Reading an Antibody Interface, Swap by Swap

The target is a heavy metal transport/detoxification protein from Tolumonas, or one domain of it: MTTLHVPDMTCQHCVATITKLVQQADPQAQIQIDLSQHRVAVEGKLNNAELISLLEDAGYTPAEQ

The starting binder is an antibody Fv: VH: QVQLVQSGAEVKKPGASVKVSCKASGYTRTASFINWVRQAPGQGLEWMGDIFIKFGSAQYDKKFQGRVTMTRDTSISTAYMELSRLRSDDTAVYYCARLEFIDGGIGEILVWGQGTTVTVSS VL: DIQMTQSPSFLSASVGDRVTITCRASQGNKLYSAWYQQKPEKAPKRLIYAANRLASGVPSRFSGSGSGTEFTLTISSLQPEDFATYYCQQENVTTSTFGQGTKLEIK

Modelled complex:
């Protein structure tokens, strides 16, 4: 399971965008997003580096917890 | 300043296939989607599906499942939509539209191609 | 399967009027709605995304609101160049659906 801090995830649209991006990479991923804590948790095929790269390509600034 | 240029008009017979191209000029990020939307004469907009450029993974509206394939070639910044087993009611203008994210994923930019007319007639 | 119904289908109004177009989804759902303007023989132009965000370059007289199953597009002071057909769009993560359109005529 990969958990990232995404400080620029600030709205429900960001949540939907990140969900769509992760599902395109891993359709069977289990995704939990806590908008108030700016946290994205993903259980599936993506490792930390892959998830960070995906979110950075979309213009987010994720960090490992 | 991304521009999308689509392939030219097509005339097809029922049962044939058509493949429409959509080439991006200028800067493009791979974490972007190409949407395909069509519009029959005098009708509204109809979403067909999208493709995520980074992975080449596509999602299709159920109406087109089994008849549509969306692909891309990142080396030439081009996306494709192929529709098979054409019927006369597939006559439409087919648009590609590229969705990019900006401002740390808070904002979006959507750019349209000029459209490709596909006419299906016997 | 989400059905999107716009009302009205046709609207005639004068320059300066406040115009409101409504879009209803058949199922209660996500907050991801958009509004598009299309002029004859042109590609659509997105006006509003994420229910209430103004797209780049779109005049501030356009605004969007709503949530759940009902969304509105408002033009606060109609201009001659606003003659067009308007479409709503609602999507969740895996699907997208357009409304049938509202043709706006300027008197």
């Amino acid at each position: 399971m990969t958990t990232l801090h995404v400080p620029d995830m600030t709205c429900q649209h960001c949540v939907a965008t990140i969900t769509k991006l992760v599902q395109q990479a891993d359709p069977q991923a289990q995704i939990q997003i806590d908008l108030s804590q700016h946290r994205v948790a993903v259980e599936g095929k993506l490792n930390n580096a892959e998830l960070i790269s995906l979110l950075e390509d979309a213009g987010y600034t994720p960090a490992e917890q | 300043q991304v521009q999308l240029v689509q392939s030219g008009a097509e005339v097809k017979k029922p049962g044939a296939s058509v493949k429409v191209s959509c080439k991006a000029s200028g800067y493009t990020r791979t974490a972007s989607f190409i949407n395909w939307v069509r519009q029959a004469p005098g009708q509204g907009l109809e979403w067909m599906g999208d493709i995520f450029i980074k992975f080449g993974s596509a999602q299709y509206d159920k109406k087109f499942q089994g008849r549509v394939t969306m692909t891309r070639d990142t080396s030439i910044s081009t996306a494709y939509m192929e529709l098979s087993r054409l019927r006369s009611d597939d006559t439409a203008v087919y648009y590609c539209a590229r969705l990019e994210f900006i401002d740390g994923g808070i904002g979006e930019i959507l750019v349209w191609g000029q459209g490709t007319t596909v006419t299906v007639s016997s | 399967d989400i059905q999107m119904t716009q009302s009205p289908s046709f609207l005639s109004a004068s320059v300066g009027d406040r115009v409101t177009i409504t879009c209803r989804a058949s199922q209660g759902n996500k907050l991801y709605s958009a509004w598009y303007q299309q002029k004859p023989e042109k590609a659509p132009k997105r006006l509003i995304y994420a229910a209430n965000r103004l797209a780049s370059g779109v005049p501030s007289r356009f605004s969007g609101s709503g949530s759940g199953t009902e969304f509105t597009l408002t033009i606060s002071s109609l201009q001659p160049e606003d003659f067009a057909t308007y479409y709503c769009q609602q999507e969740n993560v895996t699907t997208s659906t357009f409304g049938q359109g509202t043709k706006l005529e300027i008197k």

The site is mostly helical. Target Leu21, Ala25, Leu54 and Ala58 offer nonpolar surface, while His13, Lys20, Gln24 and Asp57 offer polar partners. Binder residues are marked VH or VL, and unmarked residues are the target's. Numbering is sequential along each chain.

All structures and outcomes here are computed predictions, not measurements. Each mutant is compared with the parent, the best design so far, and its swaps carry forward only where stated.

VH Asp50 forms a salt bridge with Lys20, and VH Phe101 rests on Thr17. How would binding shift with VH D50P and VH F101I?

Result: It is predicted to weaken. The isoleucine reaches Thr17 and Leu21, but the proline only grazes Gln24. Backbone strain from proline or the missing aromatic ring could be responsible.

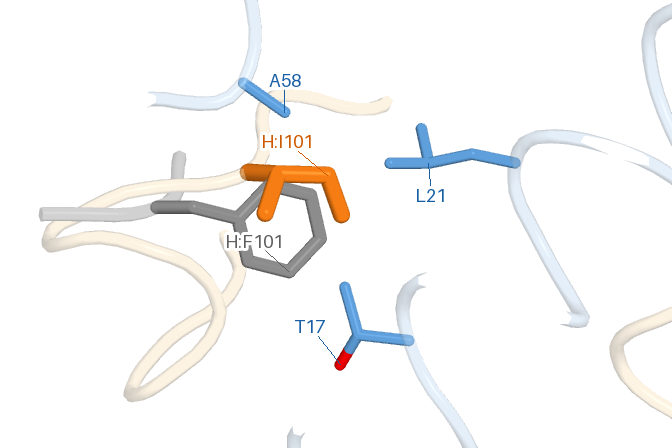
VH F101I, with the old side chain gray, the new one orange, and target Thr17, Leu21 and Ala58 blue. Dashes in these pictures mark polar contacts in a single prediction; only those that persist from model to model count as bonds in the text.

VH Phe33 lies against Lys20, Leu21 and Gln24, and VL Val93 against Thr19 and Lys20. Does a mutant with VH F33I and VL V93P gain or lose affinity?

Result: It loses predicted affinity. The isoleucine misses Leu21, and the proline trades Lys20 for Gln23. A branched side chain may cover this helix less well than a broad ring.

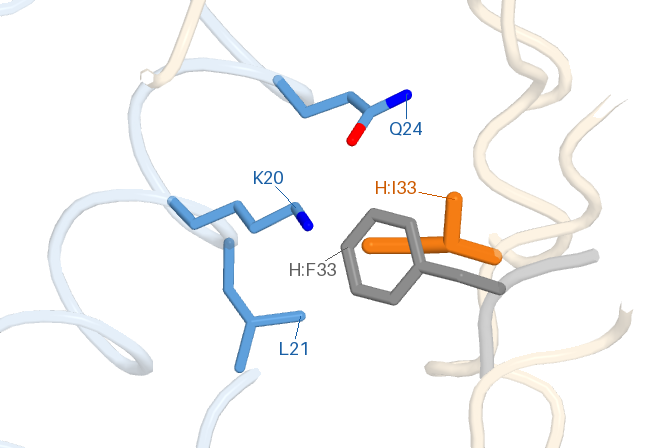
VH F33I beside Lys20, Leu21 and Gln24.

VH Asp50 pairs with Lys20, and the VH Gly105 backbone hydrogen-bonds to Tyr60. How does VH D50Q with VH G105V compare with the parent?

Result: It is expected to match the parent. The salt bridge and the Tyr60 bond go, as does a backbone bond from VH Gly104 to Gly59, while the valine meets Asp8. These bonds may be dispensable, or new packing may compensate.

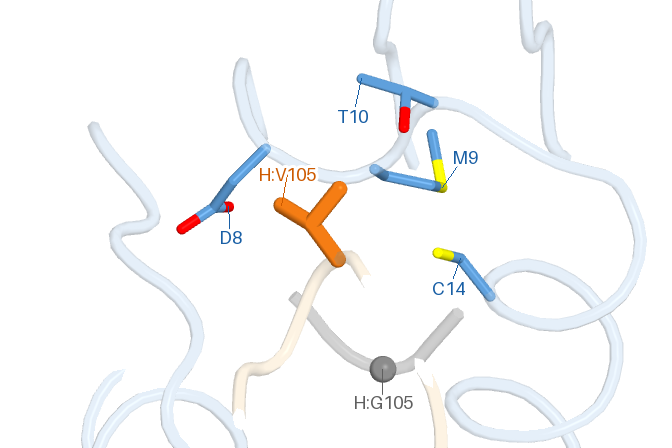
VH G105V near Asp8 and Thr10, with the old binder laid onto the new pose.

VH Ala31 sits against Asp57 and Ala58, and VH Gly104 bonds to Gly59. What would VH A31Y and VH G104H do to binding?

Result: Modelled binding weakens. No reliable pose emerges, so crowding by the larger side chains is only a guess.

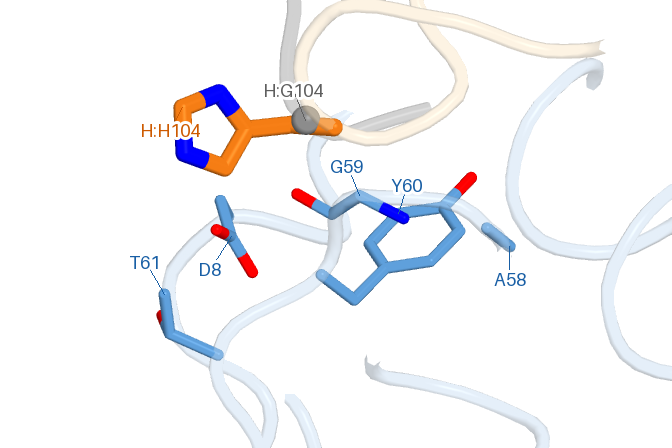
VH G104H near Asp8, Gly59 and Tyr60.

VH Phe33 and VL Val93 both touch Lys20. Does affinity rise or fall with VH F33T and VL V93D?

Result: Predicted affinity falls sharply. The pose is too uncertain to read, but making two nonpolar contacts polar plausibly removes useful packing.

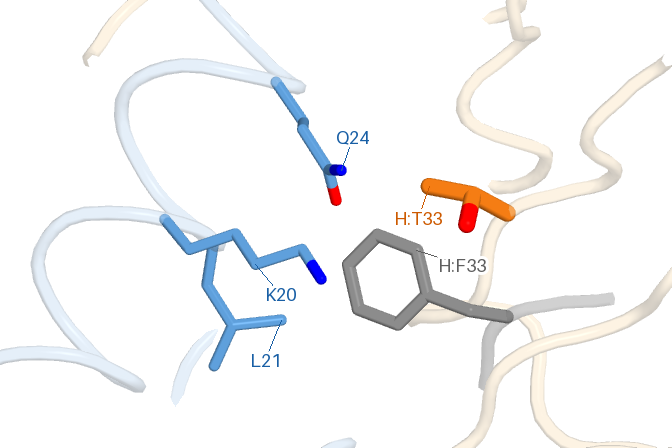
VH F33T with Lys20, Leu21 and Gln24.

VH Arg29 bonds to the Asp57 backbone, and VL Arg53 leans on His13. How does a mutant with VH R29K and VL R53I fare?

Result: It is predicted to do about as well as the parent. The lysine only brushes Asp57 and the isoleucine has no steady contact, so neither arginine seems essential.

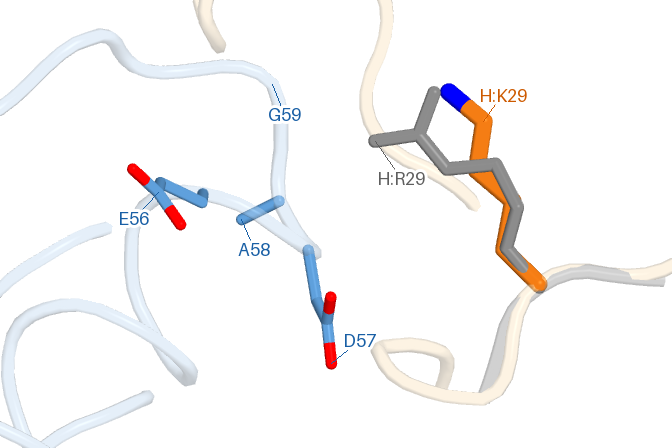
VH R29K near Asp57 and Ala58.

Neither VH Asp103 nor VL Leu31 touches the target steadily. How would binding respond to VH D103G and VL L31Y?

Result: It is predicted to strengthen, and both swaps carry forward. The glycine grazes Gly59, the tyrosine finds no steady partner, and VH Phe101 gains Ala58. Glycine may let CDR-H3 settle, though the contacts explain little.

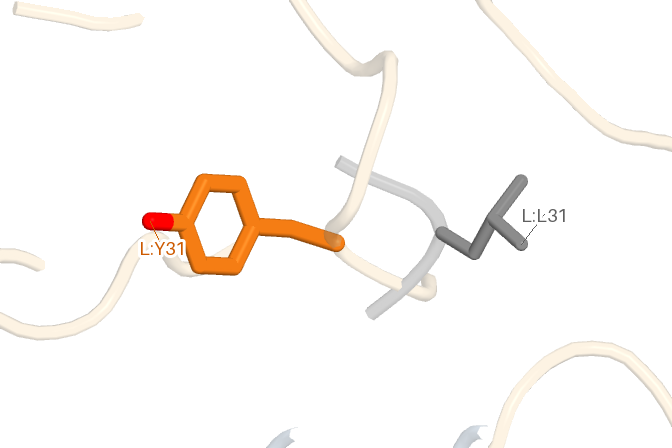
VL L31Y, with the old binder laid onto the new pose and no target residue close enough to draw.

VH Arg29 now only skims Asp57 through Gly59, while VH Ser57 hydrogen-bonds to Gln24. Do VH R29K and VH S57D raise or lower affinity?

Result: Computed affinity drops steeply, with no dependable pose. The previous parent tolerates the same lysine, so suspicion falls on the aspartate, whose charge may be costly to bury beside Gln24.

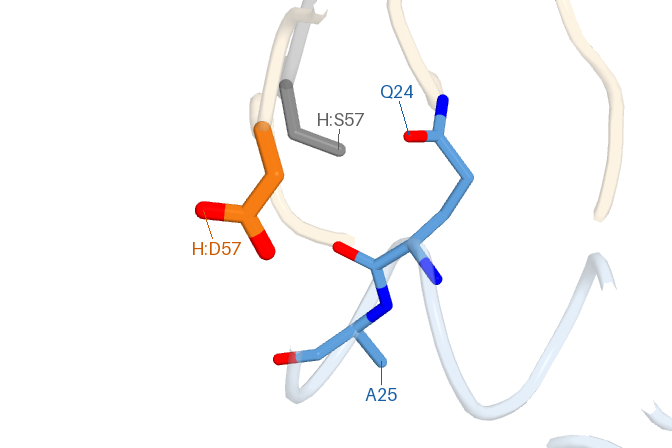
VH S57D beside Gln24 and Ala25.

VH Lys54 forms a salt bridge with Asp57, and VH Gly104 bonds to Gly59. How does VH K54R with VH G104F measure up?

Result: It is expected to underperform the parent. The arginine keeps the bridge and adds Ser53 and Leu54, while the phenylalanine meets Asp8 and the Gly59 bond goes. Both mutants that enlarge VH Gly104 fare worse, hinting that the loop needs glycine there.

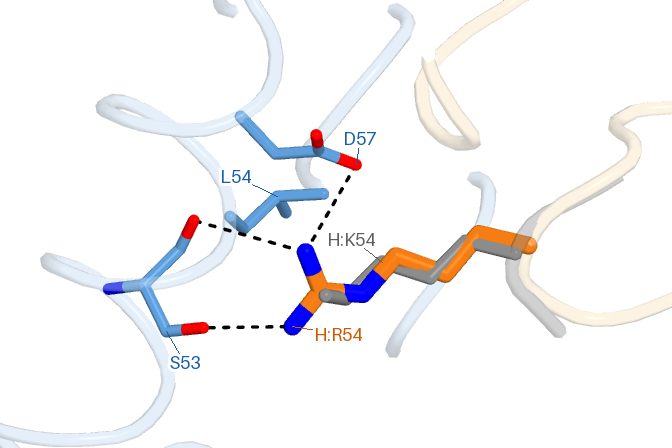
VH K54R with Ser53, Leu54 and Asp57.

VH Gly105 now lightly touches Asp8, Cys14 and Tyr60, and framework VL Tyr49 grazes His13. Would VH G105F and VL Y49V shift binding?

Result: Predicted binding hardly moves. Both new side chains make only glancing contact, which may explain the tolerance. The Gly59 bond again disappears without a net cost.

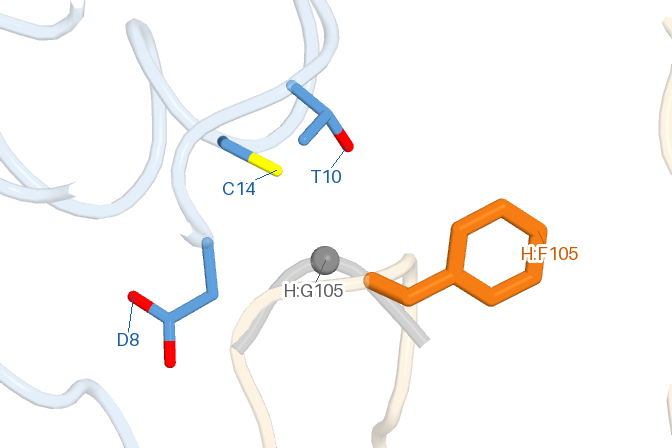
VH G105F near Asp8, Thr10 and Cys14.

VH Lys54 pairs with Asp57, VH Phe101 covers Thr17 and Ala58, and VH Gly103 brushes Gly59. Is affinity gained or lost with VH K54G, F101Y and G103Q?

Result: The prediction is a loss. The glycine gives up the salt bridge, the tyrosine keeps only Thr17, and the glutamine still brushes Gly59. The lost charge pair is a plausible cause, though not an isolated one.

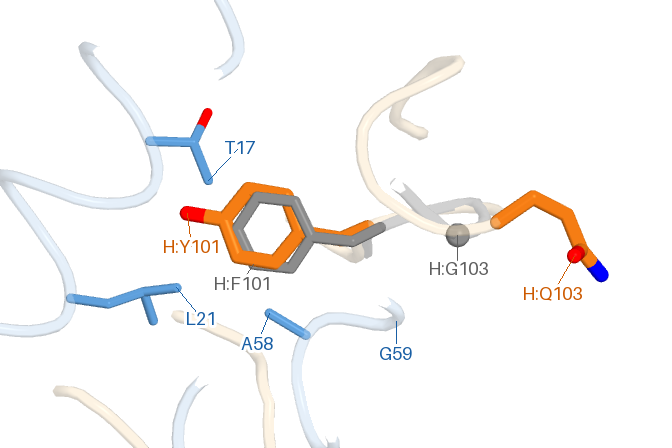
VH F101Y and G103Q with Thr17, Leu21, Ala58 and Gly59.

With the same contacts at VH Lys54 and VH Phe101 in play, how does VH K54Q with VH F101S compare?

Result: It is predicted to trail the parent. The glutamine scarcely reaches Asp57, and the serine bonds to the Ala58 backbone but leaves Thr17. That bond apparently cannot replace a charge and a ring.

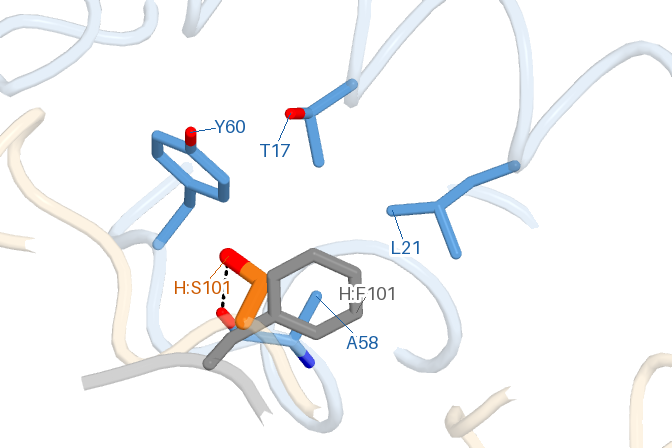
VH F101S among Thr17, Leu21, Ala58 and Tyr60.

VH Arg29 skims Asp57, VH Lys54 pairs with it, and VH Phe101 touches neighboring Ala58. How would binding change with VH R29H, K54Y and F101V?

Result: Modelled binding weakens greatly. There is no trustworthy pose to inspect, but removing the same charge and ring may again contribute.

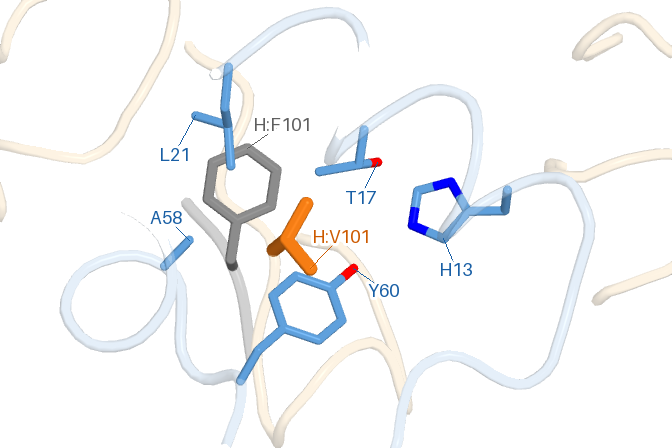
VH F101V near His13, Thr17, Leu21 and Ala58.

VH Arg29 lies loosely by Asp57, VH Phe52 covers Leu21, Gln24 and Leu54, and VL Val93 touches Lys20. Do VH R29F, VH F52L and VL V93P add or cost affinity?

Result: They add predicted affinity and all carry forward. The phenylalanine has no steady contact, the leucine fits against Gln24, Ala25 and Leu54, and the proline meets Thr19 and Lys20. VH Ser57 loses a bond to Gln24, but VH Asp50 now bonds to that residue and VH Lys54 to Ser53. The smaller leucine may let CDR-H2 sit closer.

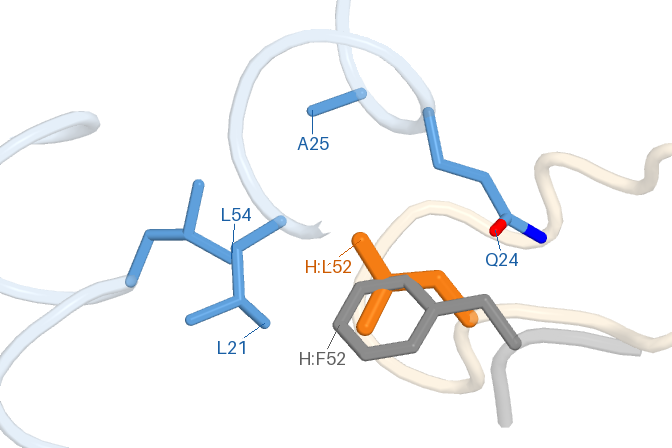
VH F52L among Leu21, Gln24, Ala25 and Leu54.

VH Phe101 rests on Thr17 and Ala58, and VL Arg53 now grazes Cys11. How does VH F101N with VL R53Y perform?

Result: It is predicted to fall far below the parent. The asparagine only skims Ala58 and Gly59, the tyrosine lacks a steady contact, and VH Glu108 loses its bond to His13. Since an earlier mutant tolerates losing VL Arg53, the VH swap is the likelier cause.

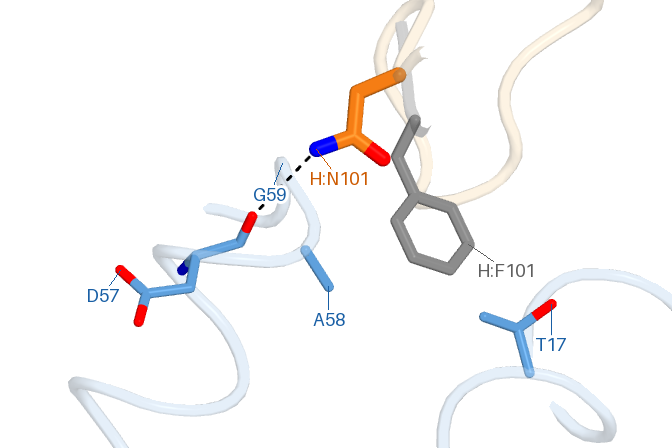
VH F101N near Thr17, Ala58 and Gly59.

VH Phe29 has no steady partner, and VH Thr30 just reaches Asp57. Where would VH F29S and T30S take binding?

Result: It is expected to strengthen, and both swaps are kept. VH Ser30 hydrogen-bonds to Asp57 and VH Ala31 gains Ala58, while VH Ser29 stays free. Smaller side chains may help CDR-H1 approach the helix.

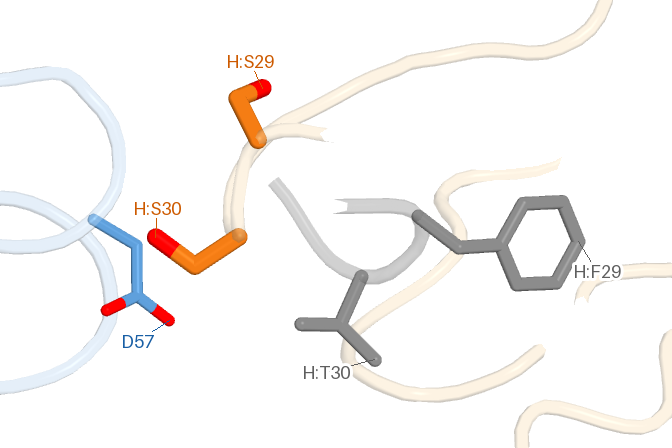
VH T30S and F29S near Asp57, with the old binder laid onto the new pose.

VH Phe33 spans Lys20, Leu21 and Gln24, and VH Ser57 bonds to Gln24. Does affinity grow or shrink with VH F33I and S57I?

Result: Predicted affinity shrinks greatly. VH Ile33 retains only Lys20. VH Ile57 touches Ala25 and keeps its backbone bond to Gln24, but has no hydroxyl to offer. Both swaps probably loosen the hold around Gln24.

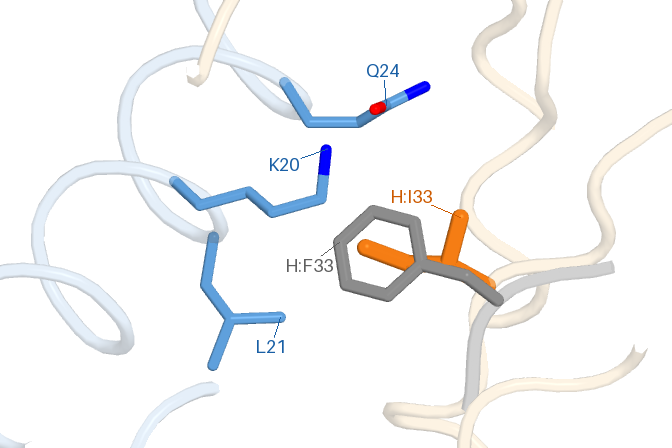
VH F33I against Lys20, Leu21 and Gln24.

The best design overall, predicted to bind far better than the start, carries VH R29S, T30S, F52L and D103G with VL L31Y and V93P: VH: QVQLVQSGAEVKKPGASVKVSCKASGYTSSASFINWVRQAPGQGLEWMGDILIKFGSAQYDKKFQGRVTMTRDTSISTAYMELSRLRSDDTAVYYCARLEFIGGGIGEILVWGQGTTVTVSS VL: DIQMTQSPSFLSASVGDRVTITCRASQGNKYYSAWYQQKPEKAPKRLIYAANRLASGVPSRFSGSGSGTEFTLTISSLQPEDFATYYCQQENPTTSTFGQGTKLEIK

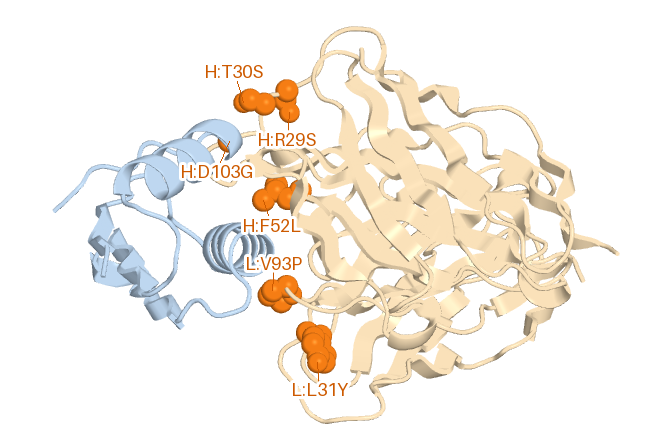
The final complex, with the target pale blue, the binder pale orange, and side chains that differ from the start as orange spheres.

Because the swaps come in groups, the lessons for single positions are inferences. The predictions favor phenylalanine at VH 33, over Lys20, Leu21 and Gln24, and at VH 101, on Thr17. They favor nonpolar VH Leu52 and VH Phe55 around Ala25, a positive charge at VH 54 and a small hydroxyl at VH 30 for Asp57, and serine at VH 57 for Gln24. VH Asp50 and VH Gln59 also bond to Gln24, VH Glu108 bonds to His13, and VL Tyr32 and VL Pro93 add packing.

VH 29 and VH 105 appear more forgiving. The predictions argue against replacing the rings at VH 33 and VH 101, neutralizing VH Lys54, putting an acid or a nonpolar branch at VH 57, or adding bulk at VH Gly104.